Designing a minibinder against the divalent-cation tolerance protein CutA

Target, CutA from Alteromonadaceae: MTDICIVHCTTDSQENAEVIATQLIEQRLAACVQIVPGITSVYRWDNKLAQDQEWLLLIKTHRQLLDRAEQLVNALHSYDVPQWVVVAAETVSPAYGTWVEQELNIEKRN

Starting binder, 82 residues: RKKKWELFDELYDEKYELTIKIWVSKKNNYLIVVSEGGRVQFPALLKAGKRLSESQRERAAELVVEAYVNGEYSVDLSDVVR

Co-folded model of the target and the binder:
């Protein structure tokens, strides 16, 4: 088990996705944010089928930072209640894991 | 889904060729977003608690642009509303 997490978050515009991604990187709350345009979200709302075009954010971060990252995203996000779904990475390659921890200033004890 | 931000103002800094969009929430929080070449470069939050005047919006934009061009990671906007 690793402490590396991928957070799934969606938003309604490229600009909001970039606002969120930029601040997560600048505050070292994510090592990388991938922005996937052109997703279609299908769900039930008020007993009716809804379809929205959205942007998917894949936020590469560390479990120590999840609460702070979520607080920042909630402050910047265009929705009042954004999607925030955390998936823990079972494994990562050693070089990738080291890079993520370095970018996030994660200290390891030895 | 309820949307938090409405576009309140849009400014342009000719010296640095930057676009500044100012978004407002129903609680009078402001998101000031500096973009260059169509890419977001620096967003900043201001919890003003009231409507900003035109001069206050211009001052907020100037402070965020200054922070961006100076390579800062954050900016203090609290004086904008004083």
């Amino acid at each position: 088990m690793t402490d590396i997490c991928i957070v799934h978050c969606t938003t309604d515009s490229q600009e909001n996705a970039e606002v969120i991604a930029t601040q997560l990187i600048e505050q070292r709350l994510a090592a990388c944010v991938q922005i996937v345009p052109g997703i279609t979200s299908v769900y039930r709302w008020d007993n009716k089928l809804a379809q929205d075009q959205e942007w998917l954010l894949l936020i590469k971060t560390h479990r120590q930072l999840l609460d702070r990252a979520e607080q920042l995203v909630n402050a910047l996000h265009s929705y009042d209640v954004p999607q925030w779904v955390v998936v823990a990475a079972e494994t990562v390659s050693p070089a990738y894991g080291t890079w993520v921890e370095q970018e996030l200033n994660i200290e390891k004890r030895n | 889904r309820k949307k938090k931000w409405e576009l309140f103002d849009e400014l342009y800094d000719e010296k640095y060729e930057l676009t500044i969009k100012i978004w407002v929430s129903k609680k009078n929080n402001y998101l000031i977003v500096v973009s260059e070449g169509g890419r977001v470069q620096f967003p900043a939050l201001l919890k003003a608690g009231k409507r900003l005047s035109e001069s206050q919006r211009e001052r907020a934009a100037e402070l965020v642009v200054e922070a961006y061009v100076n390579g800062e990671y954050s900016v203090d906007l609290s004086d904008v509303v004083r």

The site on the target has two parts. A helical surface presents Val19 and Gln23 among the acidic Glu15, Glu18 and Glu26, and the binder's strands lie against it. A second region, running from Asn74 to Asp80 and joined by Asp12 and Glu54, receives the binder's basic N-terminal loop.

All structures and outcomes here are computed, and none rests on a binding measurement. Each variant is made from, and compared with, the baseline, meaning the best design so far. Replacements always refer to the binder.

1. Lys2Arg is predicted to leave binding about the same. Either residue makes a backbone-to-backbone hydrogen bond with target Asp80, and arginine also rests against that residue. A main-chain bond needs no particular side chain, which probably explains the indifference. The starting design remains the baseline.

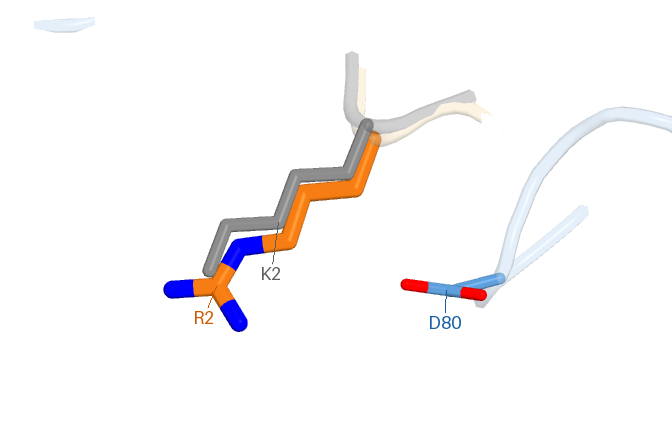
Lys2Arg beside target Asp80, with the old side chain in gray, the new one in orange and the target in blue. The close-ups each come from a single predicted structure, whose polar contacts are dashed; only those that persist from model to model count as bonds in the text.

2. Arg1Lys/Arg39Pro is expected to hurt badly. In the baseline, Arg1 forms a salt bridge with target Glu54 and lies against Tyr79, while Arg39 pairs with target Glu18. The variant cannot be placed reliably on the target. Proline removes a charge and a backbone NH, so it may distort its strand, but its effect cannot be separated from that of Lys1. Neither is kept.

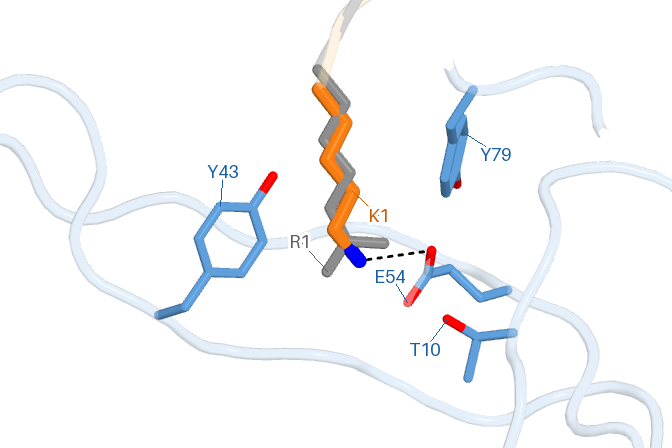
Arg1Lys with target Thr10, Tyr43, Glu54 and Tyr79.

3. Trp5Tyr makes little difference to predicted binding and is not adopted. Tryptophan hydrogen-bonds to the backbone of target Leu76 and His77, whereas tyrosine reaches the backbone of Ala75. Binder Lys4 also loses its bond to target His77 and gains contact with Asp80. One aromatic hydrogen-bond donor seems able to stand in for another.

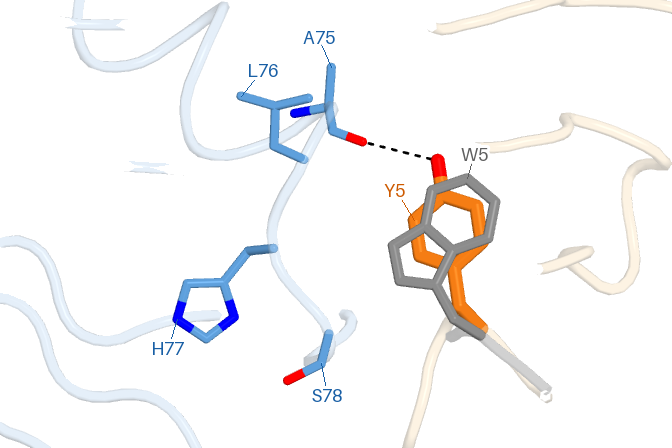
Trp5Tyr with target Ala75, Leu76, His77 and Ser78.

4. Pro43Val is predicted to boost binding greatly. Valine keeps proline's contacts with target Val19 and Gln23, although a backbone hydrogen bond to Gln23 goes. Elsewhere, binder Val33 gains contact with target Glu15, and binder Lys4 loses its bond to His77. These shifts hardly explain so large a gain; a plausible reason is that a β-branched residue suits a strand much better than proline. This variant becomes the baseline.

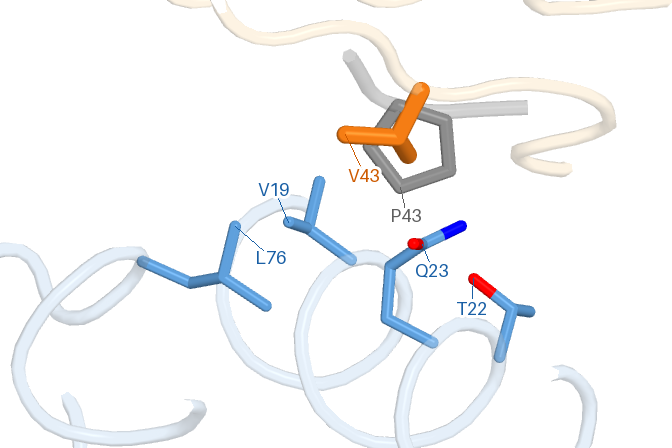
Pro43Val with target Val19, Thr22, Gln23 and Leu76.

5. With Arg1Val/Lys4Leu/Val40Lys, the design is far less likely to bind, by the model. No dependable complex emerges. Valine cannot reproduce the salt bridge from Arg1 to target Glu54, nor leucine the side-chain bond from Lys4 to the backbone of target Asn74. Lysine at 40 puts a long, charged chain where valine fits among target Glu15, Glu18 and Val19. Any of these could contribute, and all are dropped.

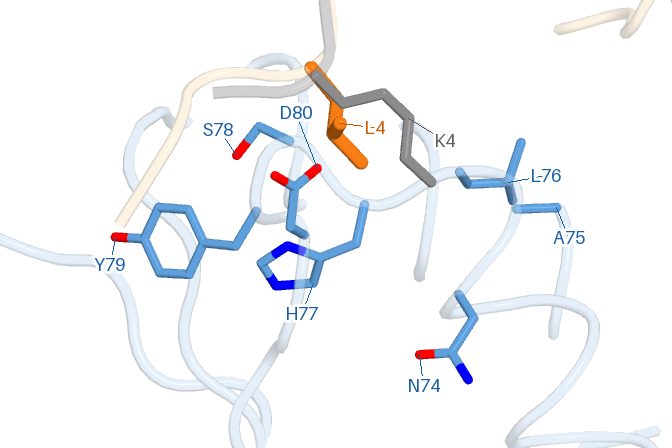
Lys4Leu along the target segment from Asn74 to Asp80.

6. Lys4Ser/Arg39Ser/Tyr73Val is predicted to diminish binding sharply, so the baseline stands. Beforehand, Lys4 bonds to the backbone of target Asn74 and Ser78, Tyr73 lies against target Glu26, and Arg39 only grazes Glu18. Afterwards, the binder's placement is uncertain. Serine may be too short to reach Asn74 from position 4, though the other replacements could matter as much.

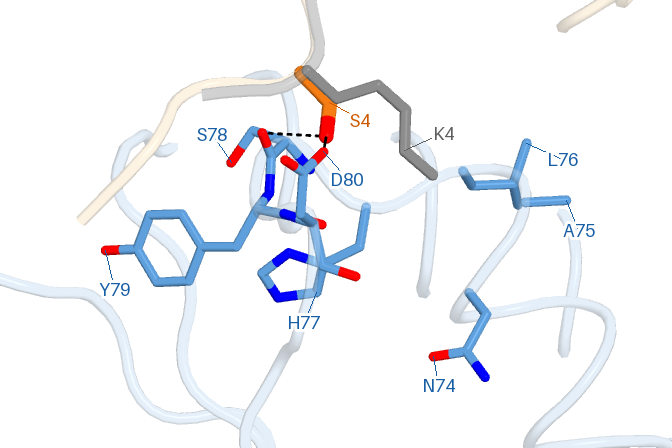
Lys4Ser with target residues Asn74 through Asp80.

7. Arg1Leu is expected to hurt a great deal and is discarded. Leucine still lies against target Tyr79 but cannot form the salt bridge with Glu54. Binder Lys2 also loses its packing against target Asp80, and binder Trp23 its hydrogen bond to Glu15. Since this is a lone replacement, it suggests that nonpolar contact is not enough at position 1, and that arginine's charge or reach matters.

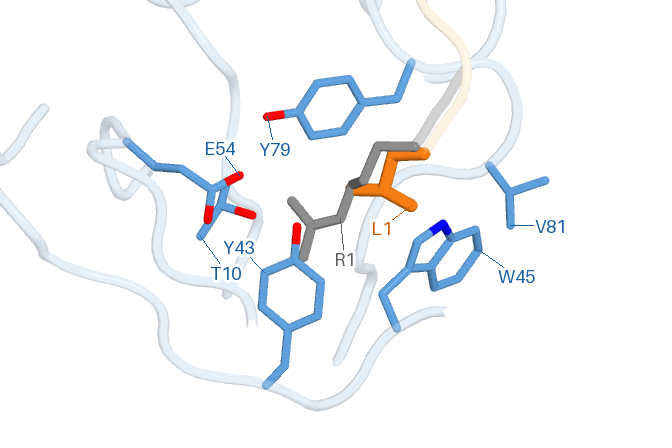
Arg1Leu among target Tyr43, Trp45, Glu54 and Tyr79.

8. Val43Leu/Tyr73Arg brings a large drop in predicted binding. Leucine touches target Val19 and Gln23 as valine does, but binder Leu31 loses contact with Val19. Arg73 only brushes target Glu26, against which tyrosine had rested. The larger leucine may disturb the fit around Val19, although neither replacement is tested alone here. The baseline is unchanged.

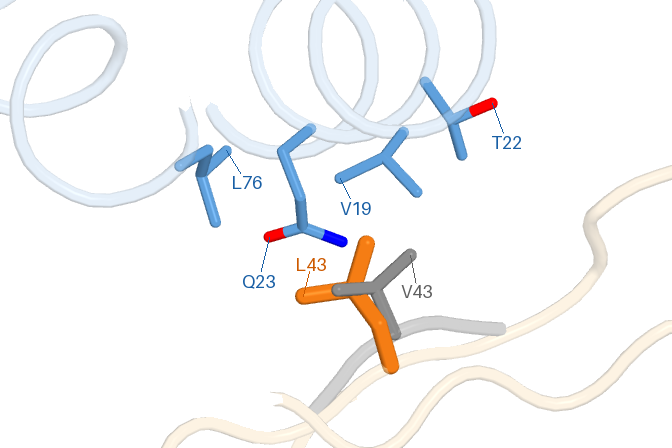
Val43Leu with target Val19, Thr22, Gln23 and Leu76.

9. Lys21Arg/Tyr73Lys is expected to help. On the binder's second strand, arginine preserves lysine's salt bridge with target Glu15. At loop position 73, lysine turns a packing contact with target Glu26 into a salt bridge. Better charge pairing with the acidic helix is a reasonable explanation, but the credit belongs to the pair, and both enter the baseline.

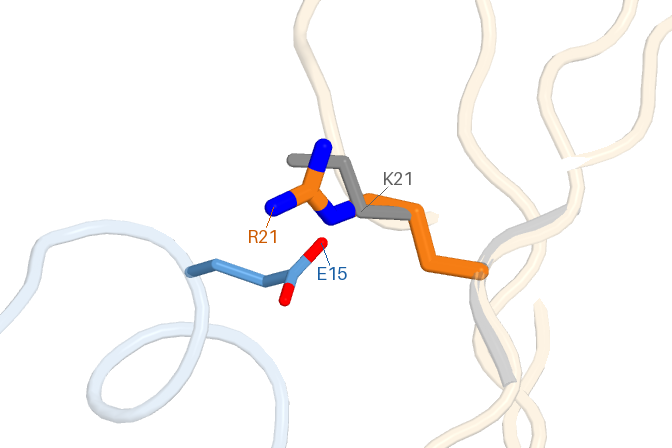
Lys21Arg beside target Glu15.

10. Val40Arg makes binding far less likely in the model and is rejected. Valine, on the fourth strand, nestles against target Glu15, Glu18 and Val19, and its backbone bonds to Glu18. With arginine, no bound arrangement is predicted with confidence. Despite the neighbouring acids, this position appears to need a compact side chain that lets strand and helix sit close.

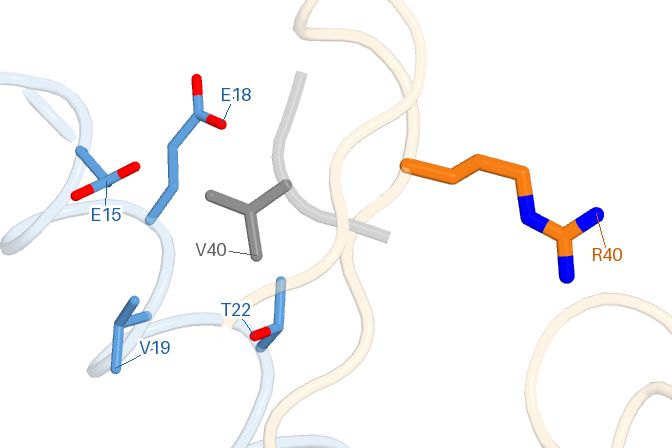
Val40Arg laid onto the earlier design's pose, with target Glu15, Glu18, Val19 and Thr22.

11. Predicted binding falls steeply with Lys2Asn/Lys4Ile/Arg21Tyr. Asn2 keeps the contacts with target Asp80 and adds a hydrogen bond. Ile4 retains the main-chain bond to target Ser78 and lies along Ser78, Tyr79 and Asp80, but loses the bond to Asn74. Tyr21 touches target Glu15 without a salt bridge. Binder Trp23 gains packing against Glu15, while Leu31 leaves target Val19. The added contacts apparently fail to repay the lost ones, and the baseline holds.

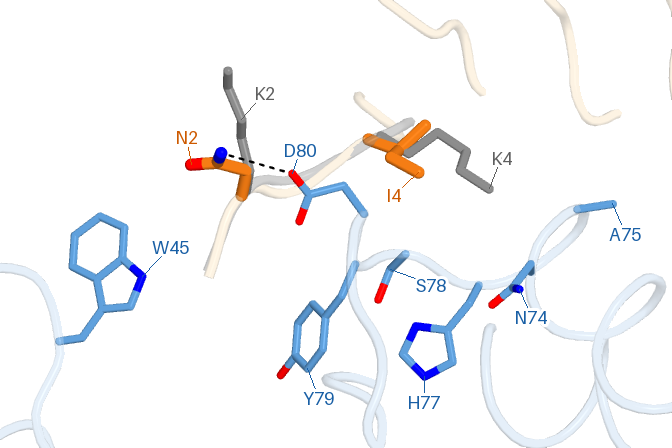
Lys4Ile and Lys2Asn with target residues including Asn74, Ser78, Tyr79 and Asp80.

12. Lys2Asp/Trp5Val is predicted to diminish binding severely. Asp2 keeps only the main-chain bond to target Asp80. Val5 touches target Ser78 but cannot make tryptophan's bonds to the backbone of Leu76 and His77. New contacts from binder Arg1 to target Thr10, and from binder Lys4 to Tyr79 and Asp80, do not compensate. Losing the aromatic donor is a plausible cause, though Asp2 may share the blame. Neither is retained.

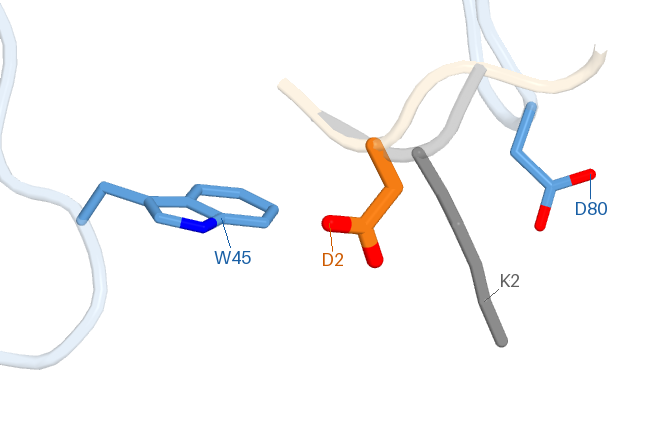
Lys2Asp with target Trp45 and Asp80.

13. Lys2Met/Lys73Tyr leaves the design less likely to bind, by the model, and is set aside. Methionine makes the same contacts with target Asp80 as lysine, while tyrosine exchanges the salt bridge with target Glu26 for simple packing. This agrees with a benefit from Lys73 in variant 9, although both replacements remove positive charge near an acidic surface.

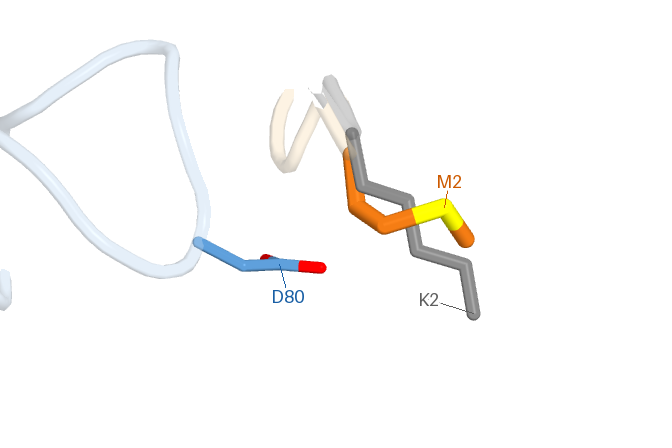
Lys2Met beside target Asp80.

14. Phe8Gln/Val34Leu/Gln41Arg is predicted to boost binding. These strand positions make no persistent contact with the target before or after, so the contacts do not explain the gain. An effect on the binder's own fold or overall charge is possible. All three are carried into the baseline.

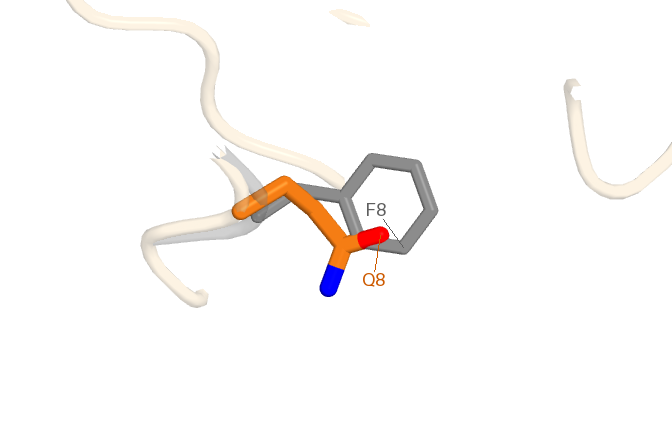
Phe8Gln, with no target residue near enough to be drawn.

15. Lys73Arg is expected neither to help nor to hurt appreciably. In the present baseline, Lys73 is only at the edge of contact with target Glu26, and arginine is likewise. Exchanging basic residues at such a peripheral spot seems to matter little, and lysine stays.

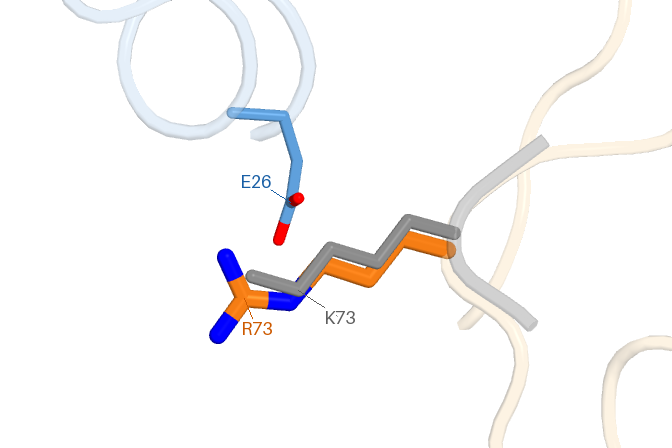
Lys73Arg beside target Glu26.

16. For Lys2Glu/Val33Glu/Leu45His, the prediction is much weaker binding. In the baseline, Lys2 contacts target Asp80, Val33 sits against target Glu15 and Val19, and Leu45 skims Ala75. The variant has no trustworthy docked structure. A glutamate at 33 would face both a like charge and a nonpolar side chain, making it a likely but unproven cause. None of the replacements is kept.

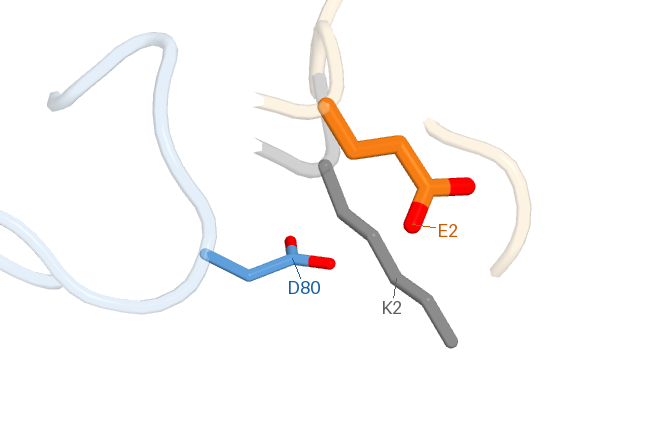
Lys2Glu beside target Asp80.

17. Lys2Glu/Trp23Tyr/Ser35Leu is about as likely to bind as the baseline, by the model, and does not displace it. Glu2 keeps the main-chain bond to target Asp80 but loses the packing. Tyr23 preserves tryptophan's hydrogen bond to target Glu15 and also leans on it, while position 35 scarcely reaches Glu15 either way. Binder Lys3 and Trp5 lose packing against target Asp12 and Ser78, respectively. Unless the effects cancel, an acid is tolerable at position 2, which points toward the other replacements in variants 12 and 16.

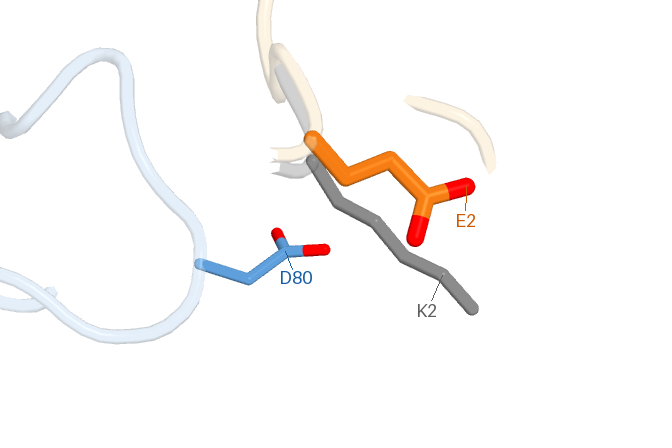
Lys2Glu and the target's Asp80.

18. Lys4Asp/Leu31Tyr is expected to hurt heavily, and the baseline is retained. Lys4 had bonded to the backbone of target Asn74 and Ser78, and Leu31 had rested on target Val19; the variant's contacts are too uncertain to read. Aspartate cannot donate lysine's side-chain hydrogen bond, and tyrosine may crowd Val19. Either or both could account for the loss.

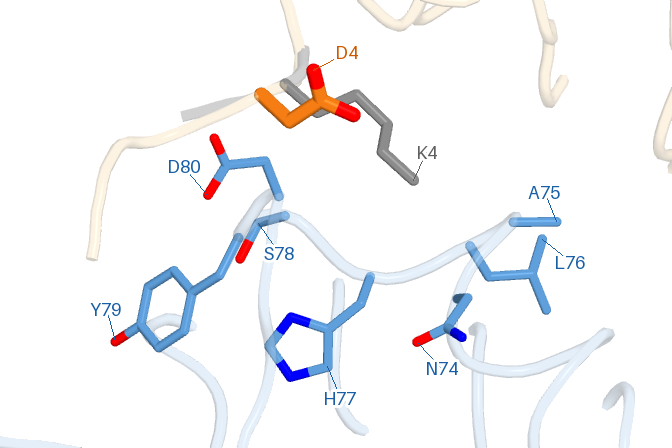
Lys4Asp along target residues Asn74 through Asp80.

The best design overall is variant 14, which carries Phe8Gln/Lys21Arg/Val34Leu/Gln41Arg/Pro43Val/Tyr73Lys. It is predicted to bind far better than the start, and its interface is modelled with confidence.

Final sequence: RKKKWELQDELYDEKYELTIRIWVSKKNNYLIVLSEGGRVRFVALLKAGKRLSESQRERAAELVVEAYVNGEKSVDLSDVVR

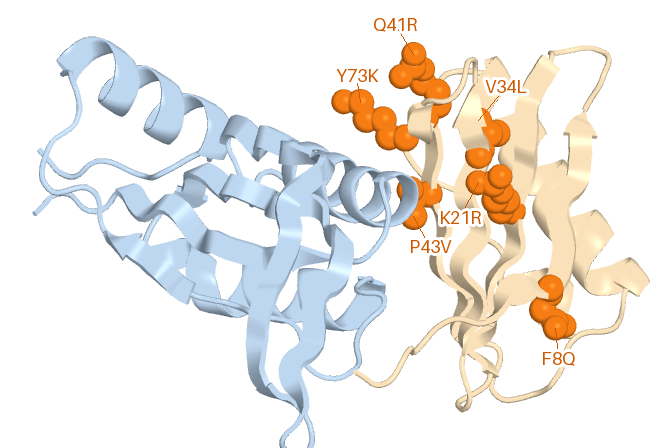
The whole final complex, with the target in pale blue, the binder in pale orange and the side chains that differ from the start as orange spheres.

Against this target, the predictions favor a close-fitting nonpolar patch around target Val19, supplied by binder Leu31, Val33, Val40 and Val43. The clearest evidence is for valine over proline at 43 and over arginine at 40. Around the patch, they favor partners for the helix's acids: a basic residue at 21 and an aromatic hydrogen-bond donor at 23 for target Glu15, and Arg39 for target Glu18. A basic residue at 73 may help near target Glu26, though that contact is marginal in the final design. Binder Gln8, Leu34 and Arg41 are supported only as a group.

In the binder's N-terminal loop, the predictions favor arginine at 1, which lies against target Tyr79, although its salt bridge to Glu54 is absent from the final model. Lys3, never varied, pairs with target Asp12. Lys4 and an aromatic donor at 5 hydrogen-bond to the target's backbone, while position 2 works largely through its main chain and appears more permissive.

The changes to avoid, by the model, are leucine at 1, arginine at 40 and proline at 43. With less certainty, because they come alongside other replacements, the same goes for proline at 39, charge or extra bulk elsewhere in the nonpolar patch, and side chains at 4 and 5 that cannot reach and bond to the target's backbone.